# Fitting a nanobody to a DUF1811 protein

How can one binder cover greasy side chains while accommodating the charges beside them? That is the problem posed by this site on a DUF1811 domain-containing protein from Bacillales, where helices mix aromatic and aliphatic residues with lysine, arginine and glutamate, next to a glycine-containing loop.

Target sequence: MRYSDMNEIELVKETERLRREAKRKVNEGKFHEVNVLEQKYYFAKSYLMNPEDIEPGTVYHVHGEAGIFKVNFVRGVMAWGYVNNQHPEVAFPIGRLYRPDWSDKGDCNE

Starting nanobody (VHH): DVQLVESGGGLVQPGGSLRLSCAASESIFGKGVMAWYRQGPGEQRELVAVIMFEDLTTYADSVKGRFTISRDNAKNMVYLLMSNLRPEDTAVYYCNRFGSGPWGQGTQVTVSS

In silico complex, binder last:
């Protein structure tokens, strides 16, 4: 079953399964297999997210990639843009995108 | 080709706490699996704690509930917060990717009265 065919309940169960499997693979010393589970996790997570939460023109970091990614547009669960302002245009699942931690700004609401 | 430097070790009494740090020479911490290992006197190196995607963590049974691995991708740092330390935690502690060499110098933790 493809992730695009799953409902929210099925996707949540899949993300939980991938997390458990990753822990199991680490405990077995199979660290290379964790990379595959990570990619599946972010892809499944993308279908649990609202694509509108990704802002075109905004810069993001990408889990598992060097550099910064500037989003041009989002189509489905894929964000398209440029890494380090360099061609070619590439796409990442939106679940792989994150911003720098802003917790100090929110936590310093004094 | 990424250099990792451990620090923060020292002498501490049983029940005490220490925070170990692992500095990377390049910005790669947010991109994969990072781990802390330790090697006690006359023992083989053992896995202590792992941090992976979404800051998912796992721990050796001997340290669960006492040790916390974390990272700060902006500073290229991985940390190990050790609490309620015991004499059996005495070891040289190393950070590494996948447990592959080369290993750094490590940082000595000694828990003794």
């Amino acid at each position: 079953m493809r992730y695009s065919d799953m409902n929210e309940i099925e996707l949540v169960k899949e993300t939980e399964r991938l997390r458990r499997e990753a822990k199991r693979k680490v405990n077995e010393g199979k660290f290379h297999e964790v990379n595959v589970l990570e990619q599946k996790y972010y892809f499944a997570k993308s279908y649990l997210m609202n694509p509108e939460d990704i802002e075109p023109g905004t810069v993001y970091h990408v889990h598992g990639e060097a550099g910064i990614f500037k989003v041009n547009f989002v189509r489905g669960v894929m964000a398209w843009g440029y890494v380090n302002n360099q061609h070619p245009e590439v796409a990442f699942p939106i679940g792989r995108l994150y911003r720098p931690d802003w917790s100090d700004k929110g936590d310093c609401n004094e | 080709d990424v250099q990792l430097v451990e620090s923060g070790g020292g002498l501490v009494q049983p029940g005490g706490s220490l925070r170990l740090s692992c500095a990377a020479s390049e910005s790669i911490f947010g991109k994969g699996v990072m781990a802390w290992y330790r090697q006690g006197p006359g023992e083989q190196r053992e896995l202590v704690a792992v941090i992976m995607f979404e800051d998912l963590t796992t721990y050796a049974d001997s340290v669960k509930g006492r040790f916390t691995i974390s990272r700060d991708n902006a500073k290229n740092m991985v940390y190990l917060l050790m609490s309620n330390l015991r004499p059996e935690d005495t070891a040289v502690y190393y950070c590494n990717r996948f447990g592959s060499g080369p290993w750094g110098q490590g940082t000595q933790v000694t828990v003794s009265s």

All structures and binding outcomes here come from computation, and none has been measured. Residues are numbered sequentially along each chain, not by an antibody scheme.

Each step mutates the incumbent, the best binder so far, and is compared with it. Mutations are discarded unless the variant takes over that role.

## Step 1: E54M+F98L

Q: Binder E54, in CDR2, packs against target Y41 and Y42 and forms a salt bridge with K45. Binder F98, in CDR3, rests on target F31. What follows from E54M+F98L?

A: Predicted binding is reduced. M54 retains only target Y41, while L98 still meets F31. The lost charge pair may matter, but neither mutation is tested alone.

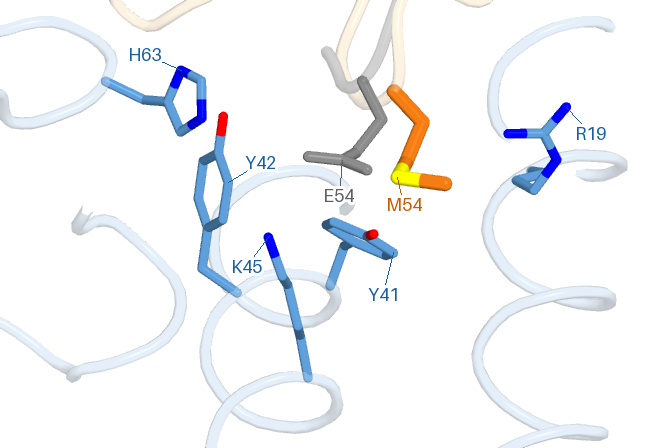
E54M near target Y41, Y42 and K45, with the old side chain gray, the new one orange and target residues blue. In every panel, a dashed line is a polar contact in that particular model; the text follows the consensus of the predictions, so the two can differ.

## Step 2: F98Y

Q: F98Y adds a hydroxyl to the binder ring lying against target F31. Does it matter?

A: The mutation is predicted to be neutral. Y98 packs on the same residue, and its hydroxyl apparently finds no partner.

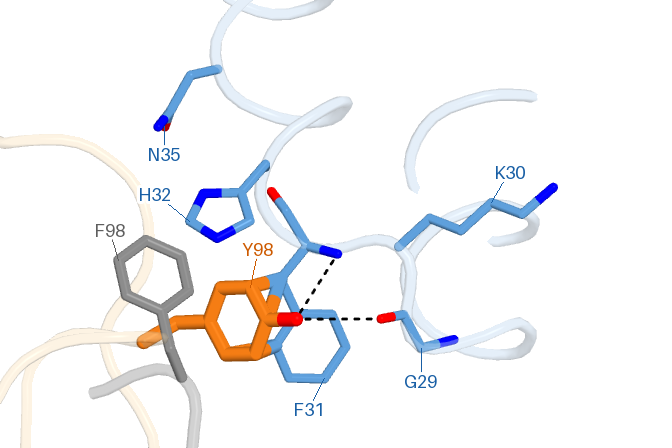
F98Y beside target F31, H32 and N35.

## Step 3: E54D+L56Q

Q: Binder E54 pairs with target K45, and its CDR2 neighbor L56 leans on target R19 and K23. How does E54D+L56Q fare?

A: It underperforms in silico. The shorter D54 pairs with target R19 instead, leaving Y41, Y42 and K45, and Q56 only grazes R19. The new salt bridge seemingly cannot repay the combined losses.

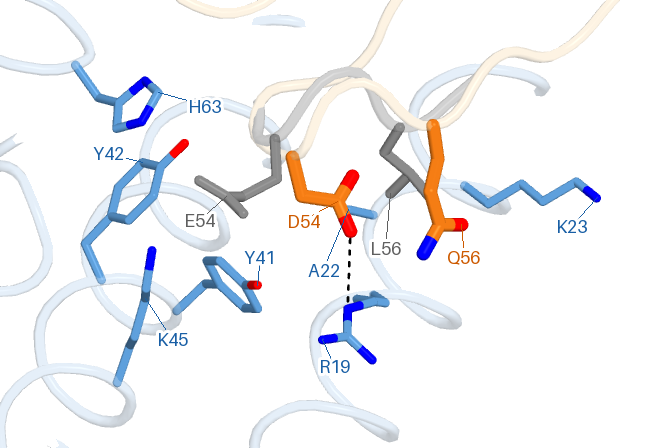
E54D+L56Q among target R19, K23, Y41 and K45.

## Step 4: G30H+F53W

Q: Binder G30, in CDR1, brushes target H63 and G64, while F53, in CDR2, sits among target A22, E38, Y41 and Y42. What does G30H+F53W do?

A: Predicted binding is essentially unchanged. H30 has no stable contact, and W53 trades target Y42 for L37. This patch appears to accept a larger aromatic ring.

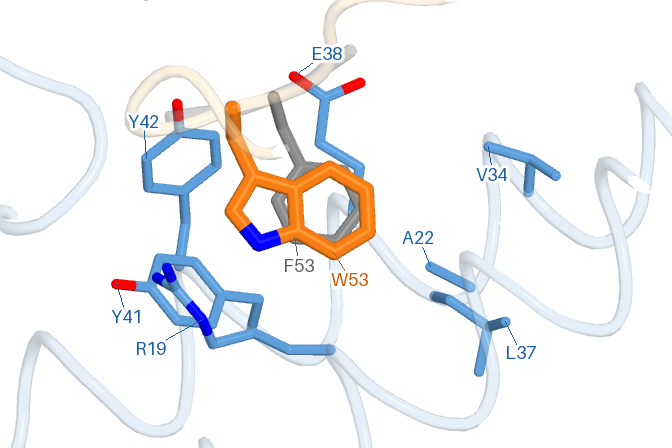
F53W with target A22, L37, E38, Y41 and Y42.

## Step 5: V33T+M52L

Q: Binder V33, in CDR1, touches target V34, and M52, in CDR2, spans target A22, K23, V26 and V34. What comes of V33T+M52L?

A: The pair is predicted to be neutral. T33 skims target V34 and E38, and L52 keeps A22 and V26. New packing of binder I28 on target A66, and binder F98 on target V34, may offset the losses.

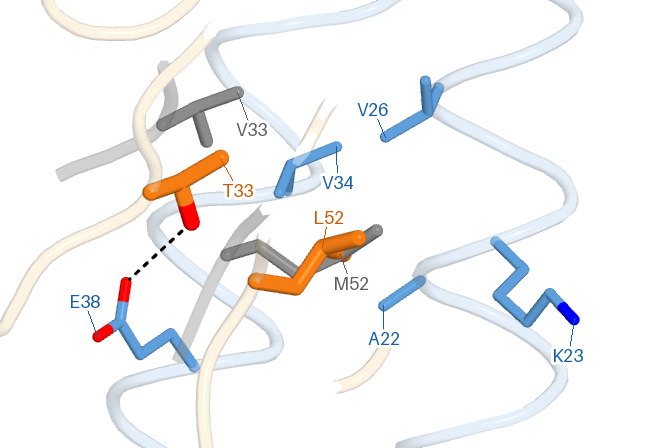
V33T+M52L facing target A22, V26, V34 and E38.

## Step 6: F53R+E54S+T58R

Q: Binder F53 and E54 both cover target Y41 and Y42, and T58, in CDR2, contacts target V26. What happens with F53R+E54S+T58R?

A: Predicted binding is about unchanged, but the nanobody docks differently. R53 forms a salt bridge with target E8, S54 hydrogen-bonds to E8, and R58 pairs with target E16, close to the like-charged K13. The tie therefore says little about the original site.

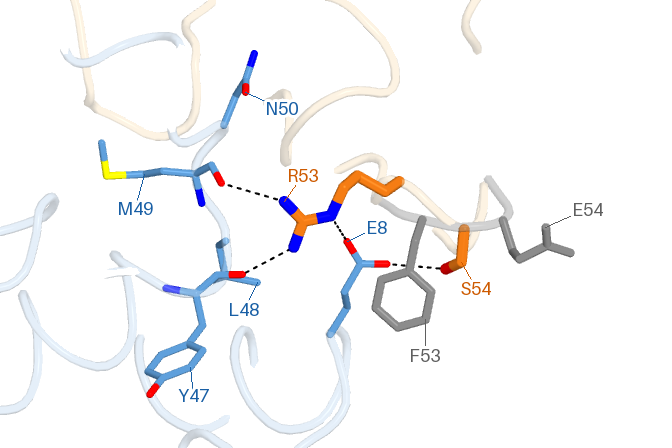
F53R+E54S near target E8, Y47 and M49, with the old binder overlaid on the new pose.

## Step 7: F98I

Q: Binder F98 meets target F31 ring to ring. What if F98I substitutes a branched aliphatic group?

A: Predicted binding is again roughly unchanged. I98 still packs against target F31, suggesting that this pose needs no aromatic ring here.

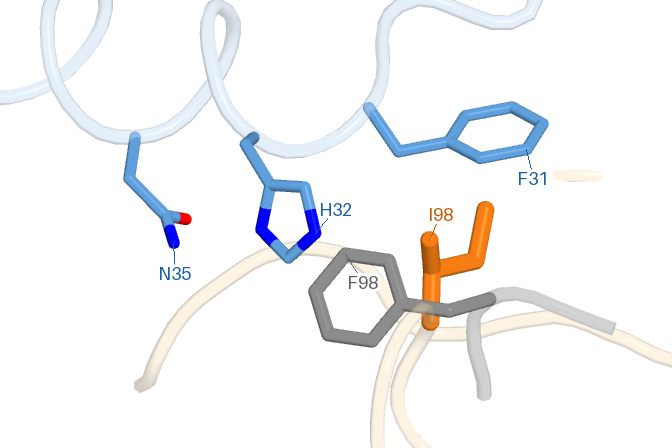
F98I next to target F31, H32 and N35.

## Step 8: M52L+T58K

Q: Binder M52 and T58 share target V26, with M52 also reaching A22, K23 and V34. How does M52L+T58K compare?

A: It is predicted to be deleterious. L52 loses target V34, and K58 moves from V26 to N27 without finding a counter-charge. M52L was tolerated in step 5, which casts suspicion on the lysine without isolating it.

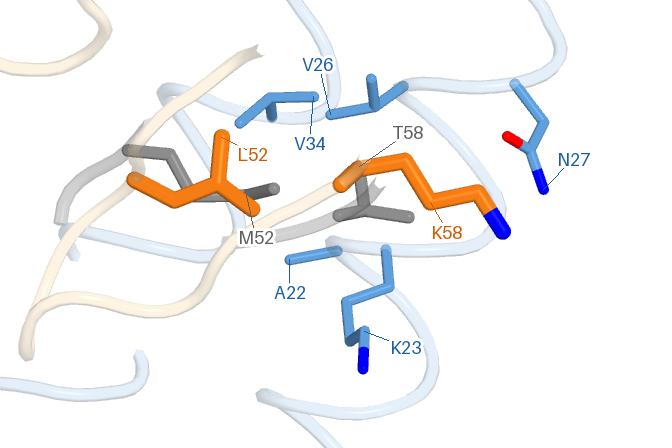
M52L+T58K alongside target K23, V26, N27 and V34.

## Step 9: M52G+F53Y

Q: Together, binder M52 and F53 cover the target helices from A22 and V26 across to Y41 and Y42. What is the effect of M52G+F53Y?

A: Predicted binding is sharply reduced, and no reliable pose emerges. Glycine plausibly removes important packing and loosens CDR2, though the tyrosine hydroxyl could also interfere.

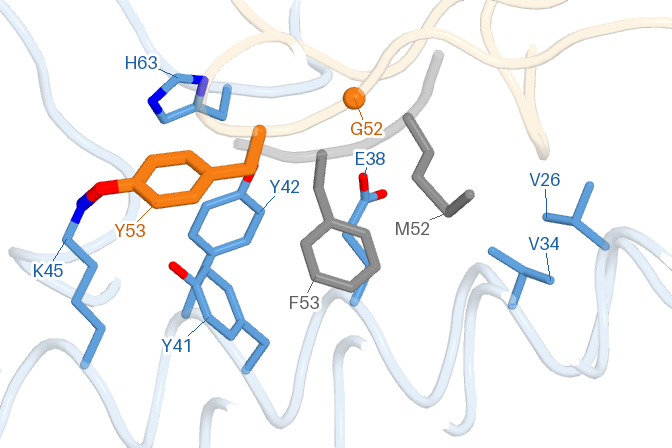
M52G+F53Y with target V26, V34, E38 and Y41.

## Step 10: V50Y

Q: Binder V50, in CDR2, lies against target V26. What does V50Y make of that contact?

A: The mutation is predicted to be strongly deleterious, leaving the binder's placement uncertain. No contacts are available to explain this, but tyrosine may be too bulky here.

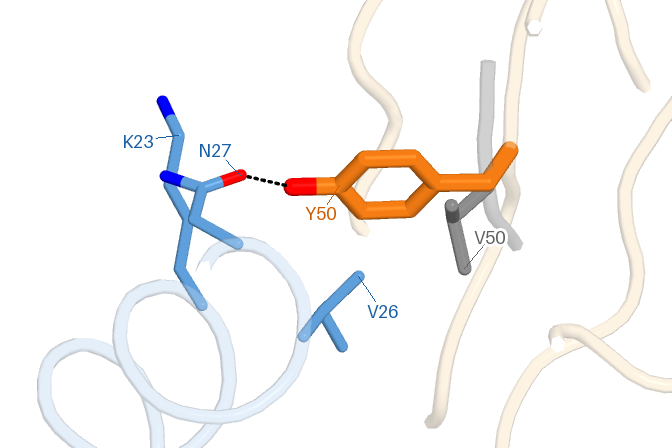
V50Y near target K23, V26 and N27.

## Step 11: L56D+F98Y

Q: Binder L56 rests against the basic target residues R19 and K23, and binder F98 against target F31. How does L56D+F98Y perform?

A: It outperforms in silico and becomes the incumbent. The pose shifts, and D56 forms a salt bridge with target R19. Binder Y98 packs on target V26, F31 and V34 and hydrogen-bonds to the V26 backbone. Binder E54 gains packing on target R19 and a hydrogen bond to Y41, while binder F53 leaves target Y42.

Since F98Y alone was neutral, the gain appears to need the aspartate, by itself or with the tyrosine. Charge complementarity with target R19 is a likely reason.

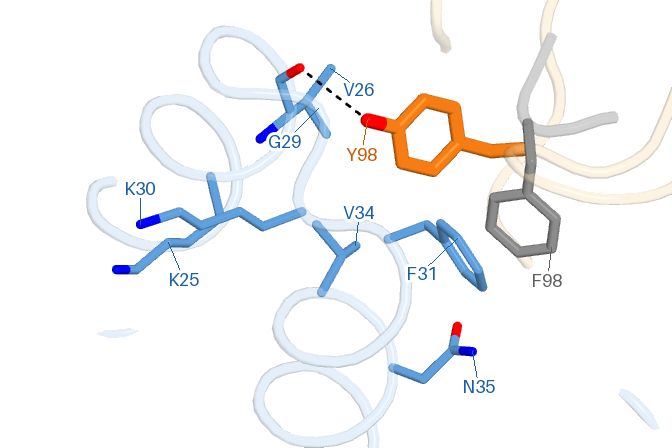
F98Y amid target V26, F31 and V34.

## Step 12: G30S+K31G+E54G

Q: Binder G30 now grazes target H63 and Y98. Binder K31, in CDR1, packs on target H63, its backbone bonded to Y42, and binder E54 engages target R19, Y41 and K45. What results from G30S+K31G+E54G?

A: The set is predicted to be neutral. S30 hydrogen-bonds to target H63, Y98 and the G64 backbone, G31 keeps its backbone bond, and G54 makes only glancing contact. The salt bridge to target K45 thus seems dispensable here, perhaps offset by the new bonds.

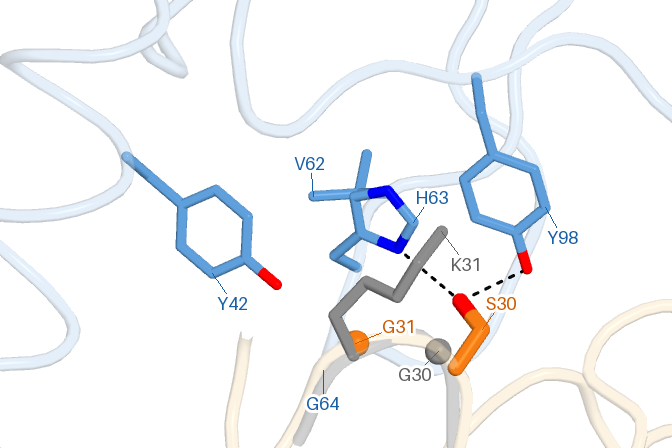
G30S+K31G by target Y42, H63, G64 and Y98.

## Step 13: K31H+M52F+F53N

Q: Binder K31 contacts target Y42 and H63, binder M52 covers target A22, K23 and V26, and binder F53 covers target R19, A22, E38 and Y41. Where does K31H+M52F+F53N lead?

A: It underperforms badly in silico, with no dependable pose. Crowding at binder position 52 or losing the ring at 53 could be responsible, but the mutations cannot be separated.

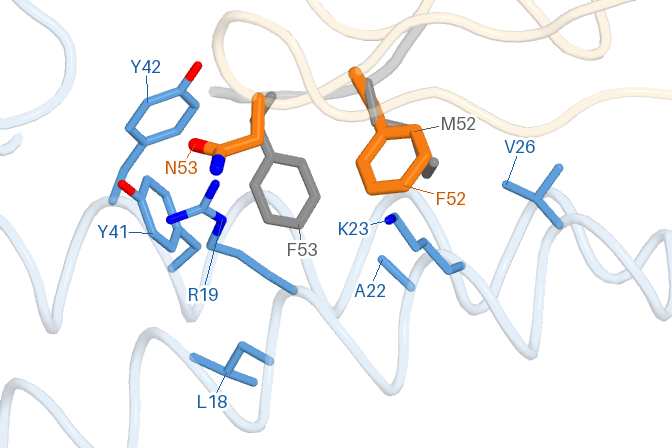
M52F+F53N near target A22, V26 and Y41, with the variant overlaid on the earlier design's pose.

## Step 14: T57Y+R97Q+G99M

Q: Binder T57, in CDR2, only brushes target K23. In CDR3, R97 and G99 are similarly light on target G64 and F31, respectively. What does T57Y+R97Q+G99M bring?

A: Predicted binding is greatly reduced. M99 packs on target F31, H32 and N35, but Y57 adds nothing and Q97 has no lasting contact. Binder M52 loses target K23, and binder E54 loses target R19 and its hydrogen bond to Y41. Bulk in CDR3 may be unseating CDR2, though this remains an inference.

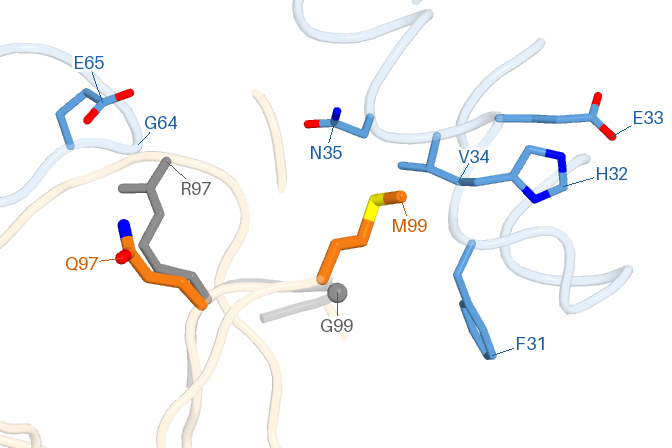
R97Q+G99M around target F31, H32, N35 and G64, with the old binder overlaid on the new pose.

## Step 15: G30A+G32L

Q: In CDR1, binder G30 skims target H63 and Y98, and binder G32 skims target E38. What happens when G30A+G32L gives both side chains?

A: The pair is predicted to be deleterious. A30 has no steady partner, and L32 merely grazes target E38, H63 and G64. The loop may lose backbone freedom for little packing in return.

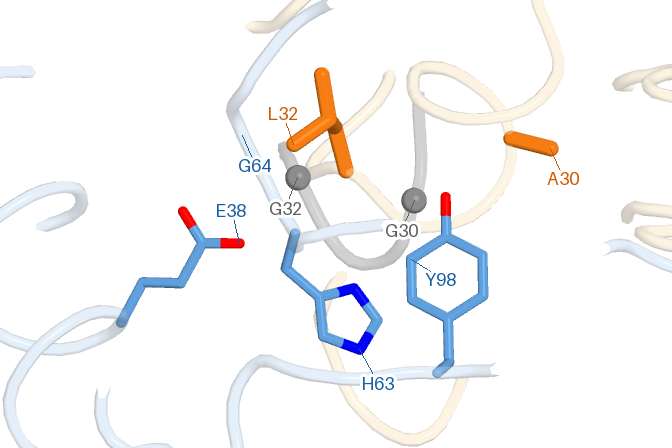
G30A+G32L close to target E38, H63 and Y98.

## Step 16: G32V

Q: G32V alters only the binder glycine beside target E38. What is the result?

A: Predicted binding is reduced, even though V32 packs on target H63, binder E26 bonds to the target G67 backbone, and binder R97 pairs with target E38. These contacts do not explain the decline. With step 15, it suggests a loop shape that favors glycine.

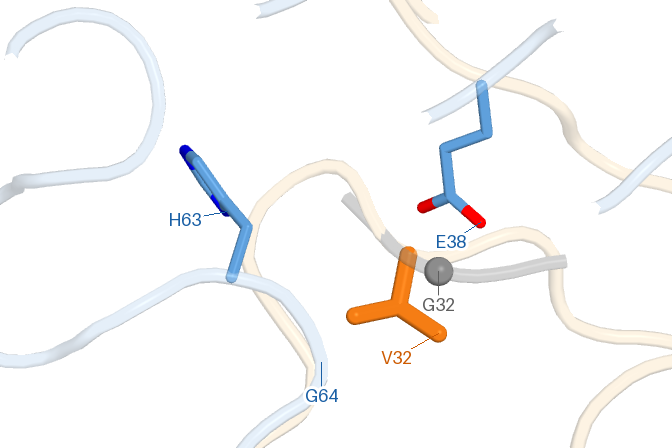
G32V with target E38, H63 and G64.

## Step 17: I28Y+V33T+M52L

Q: Binder I28, in CDR1, packs on target E65 and A66. Binder V33 is in light contact with target V34 and E38, and binder M52 covers target A22, K23 and V26. How does I28Y+V33T+M52L fare?

A: Predicted binding is improved, and this variant becomes the incumbent. Y28 lies along target G64, E65 and A66, making backbone-to-backbone hydrogen bonds with G64 and E65. Binder F29 and E26 add bonds to that loop's backbone, and binder V2 reaches target A66. T33 packs on target F31 and hydrogen-bonds to E38, while binder L52 and Y98 both leave target V26.

Closer pairing of CDR1 with the target loop probably helps. V33T+M52L was neutral in step 5, which points toward I28Y, but the background has since changed.

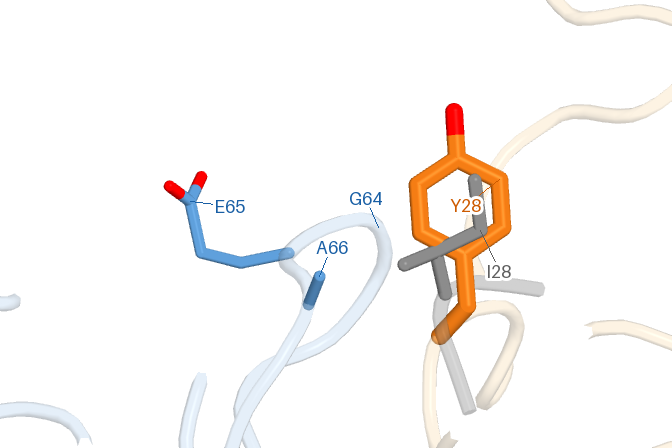
I28Y along target G64, E65 and A66.

## Step 18: D55G

Q: Binder D55, in CDR2, has no stable contact with the target. What does D55G do?

A: It is predicted to be beneficial and is carried into the incumbent. G55 makes no stable contact either. Elsewhere, binder E26 packs on target G67 and hydrogen-bonds to N84, and binder framework residue N73 reaches target W102. The effect is presumably indirect: glycine may relax the turn or ease repulsion between binder E54 and D56 and the acid that separated them.

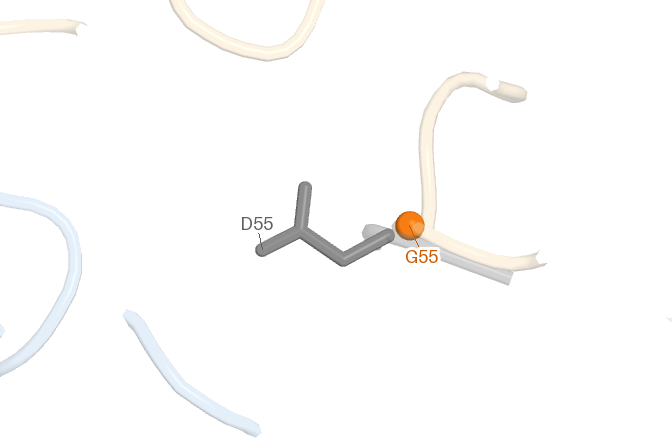
D55G, with no target residue near enough to be drawn.

## Step 19: S27M+A35W+D56E

Q: In CDR1, binder S27 packs on target H61 and bonds to the G67 backbone, while binder A35 touches target F31. Binder D56 pairs with target R19. What comes of S27M+A35W+D56E?

A: The variant roughly matches the incumbent in silico and is set aside. W35 covers target V26, F31 and V34, and E56 pairs with both R19 and K23. However, M27 exchanges its bonds to target G67 for packing on G64 and E65, and binder E26 loses packing on that loop. Gains and losses may cancel.

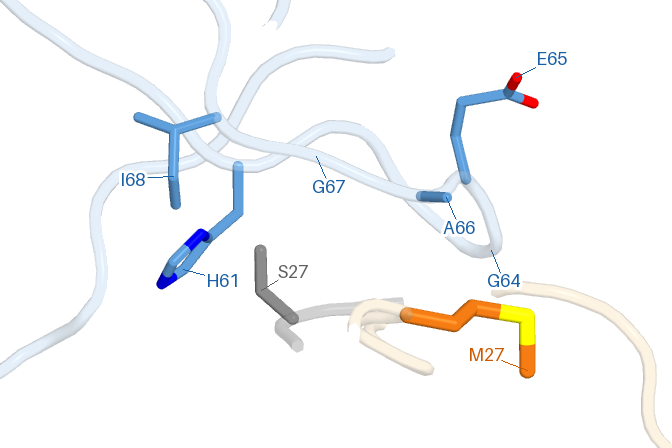
S27M beside target H61, G64, E65 and G67.

## What the target wants

The best design is the incumbent from step 18, carrying I28Y+V33T+M52L+D55G+L56D+F98Y. Its modelled interface is confident, and its predicted binding is greatly improved over the start.

Final sequence: DVQLVESGGGLVQPGGSLRLSCAASESYFGKGTMAWYRQGPGEQRELVAVILFEGDTTYADSVKGRFTISRDNAKNMVYLLMSNLRPEDTAVYYCNRYGSGPWGQGTQVTVSS

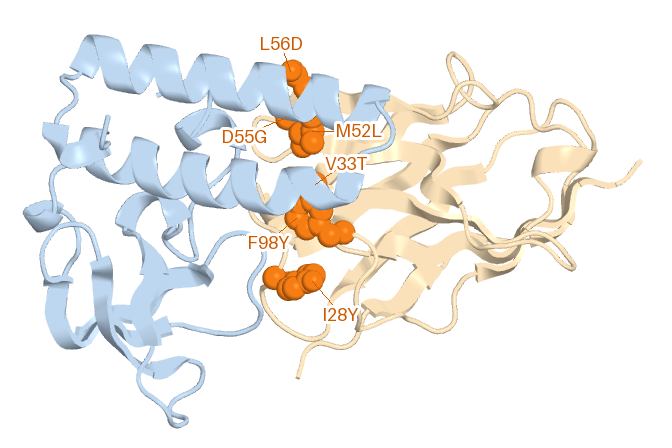
The whole final complex, with the target pale blue, the binder pale orange and side chains that differ from the start as orange spheres.

Against the helices, the predictions favor a medium-sized aliphatic residue at binder 52, on target A22 and K23, and an aromatic ring at binder 53, among target A22, V34, L37, E38 and Y41. An acid at binder 56 suits target R19, with glycine preceding it. Target F31 is enclosed by binder T33, A35, Y37, L47, V50 and Y98. Polar groups at binder T33, R97 and Y98 satisfy target E38.

At the target's G64 to G67 loop, the predictions favor hydrogen bonds from binder residues 26 to 29, largely backbone to backbone, with tyrosine packing at 28.

They disfavor tyrosine at binder 50 and branched side chains in place of binder G32. Combinations that strip the side chain from binder 52, put asparagine at 53, or replace R97 while enlarging G99 also fare poorly, although individual blame is unresolved.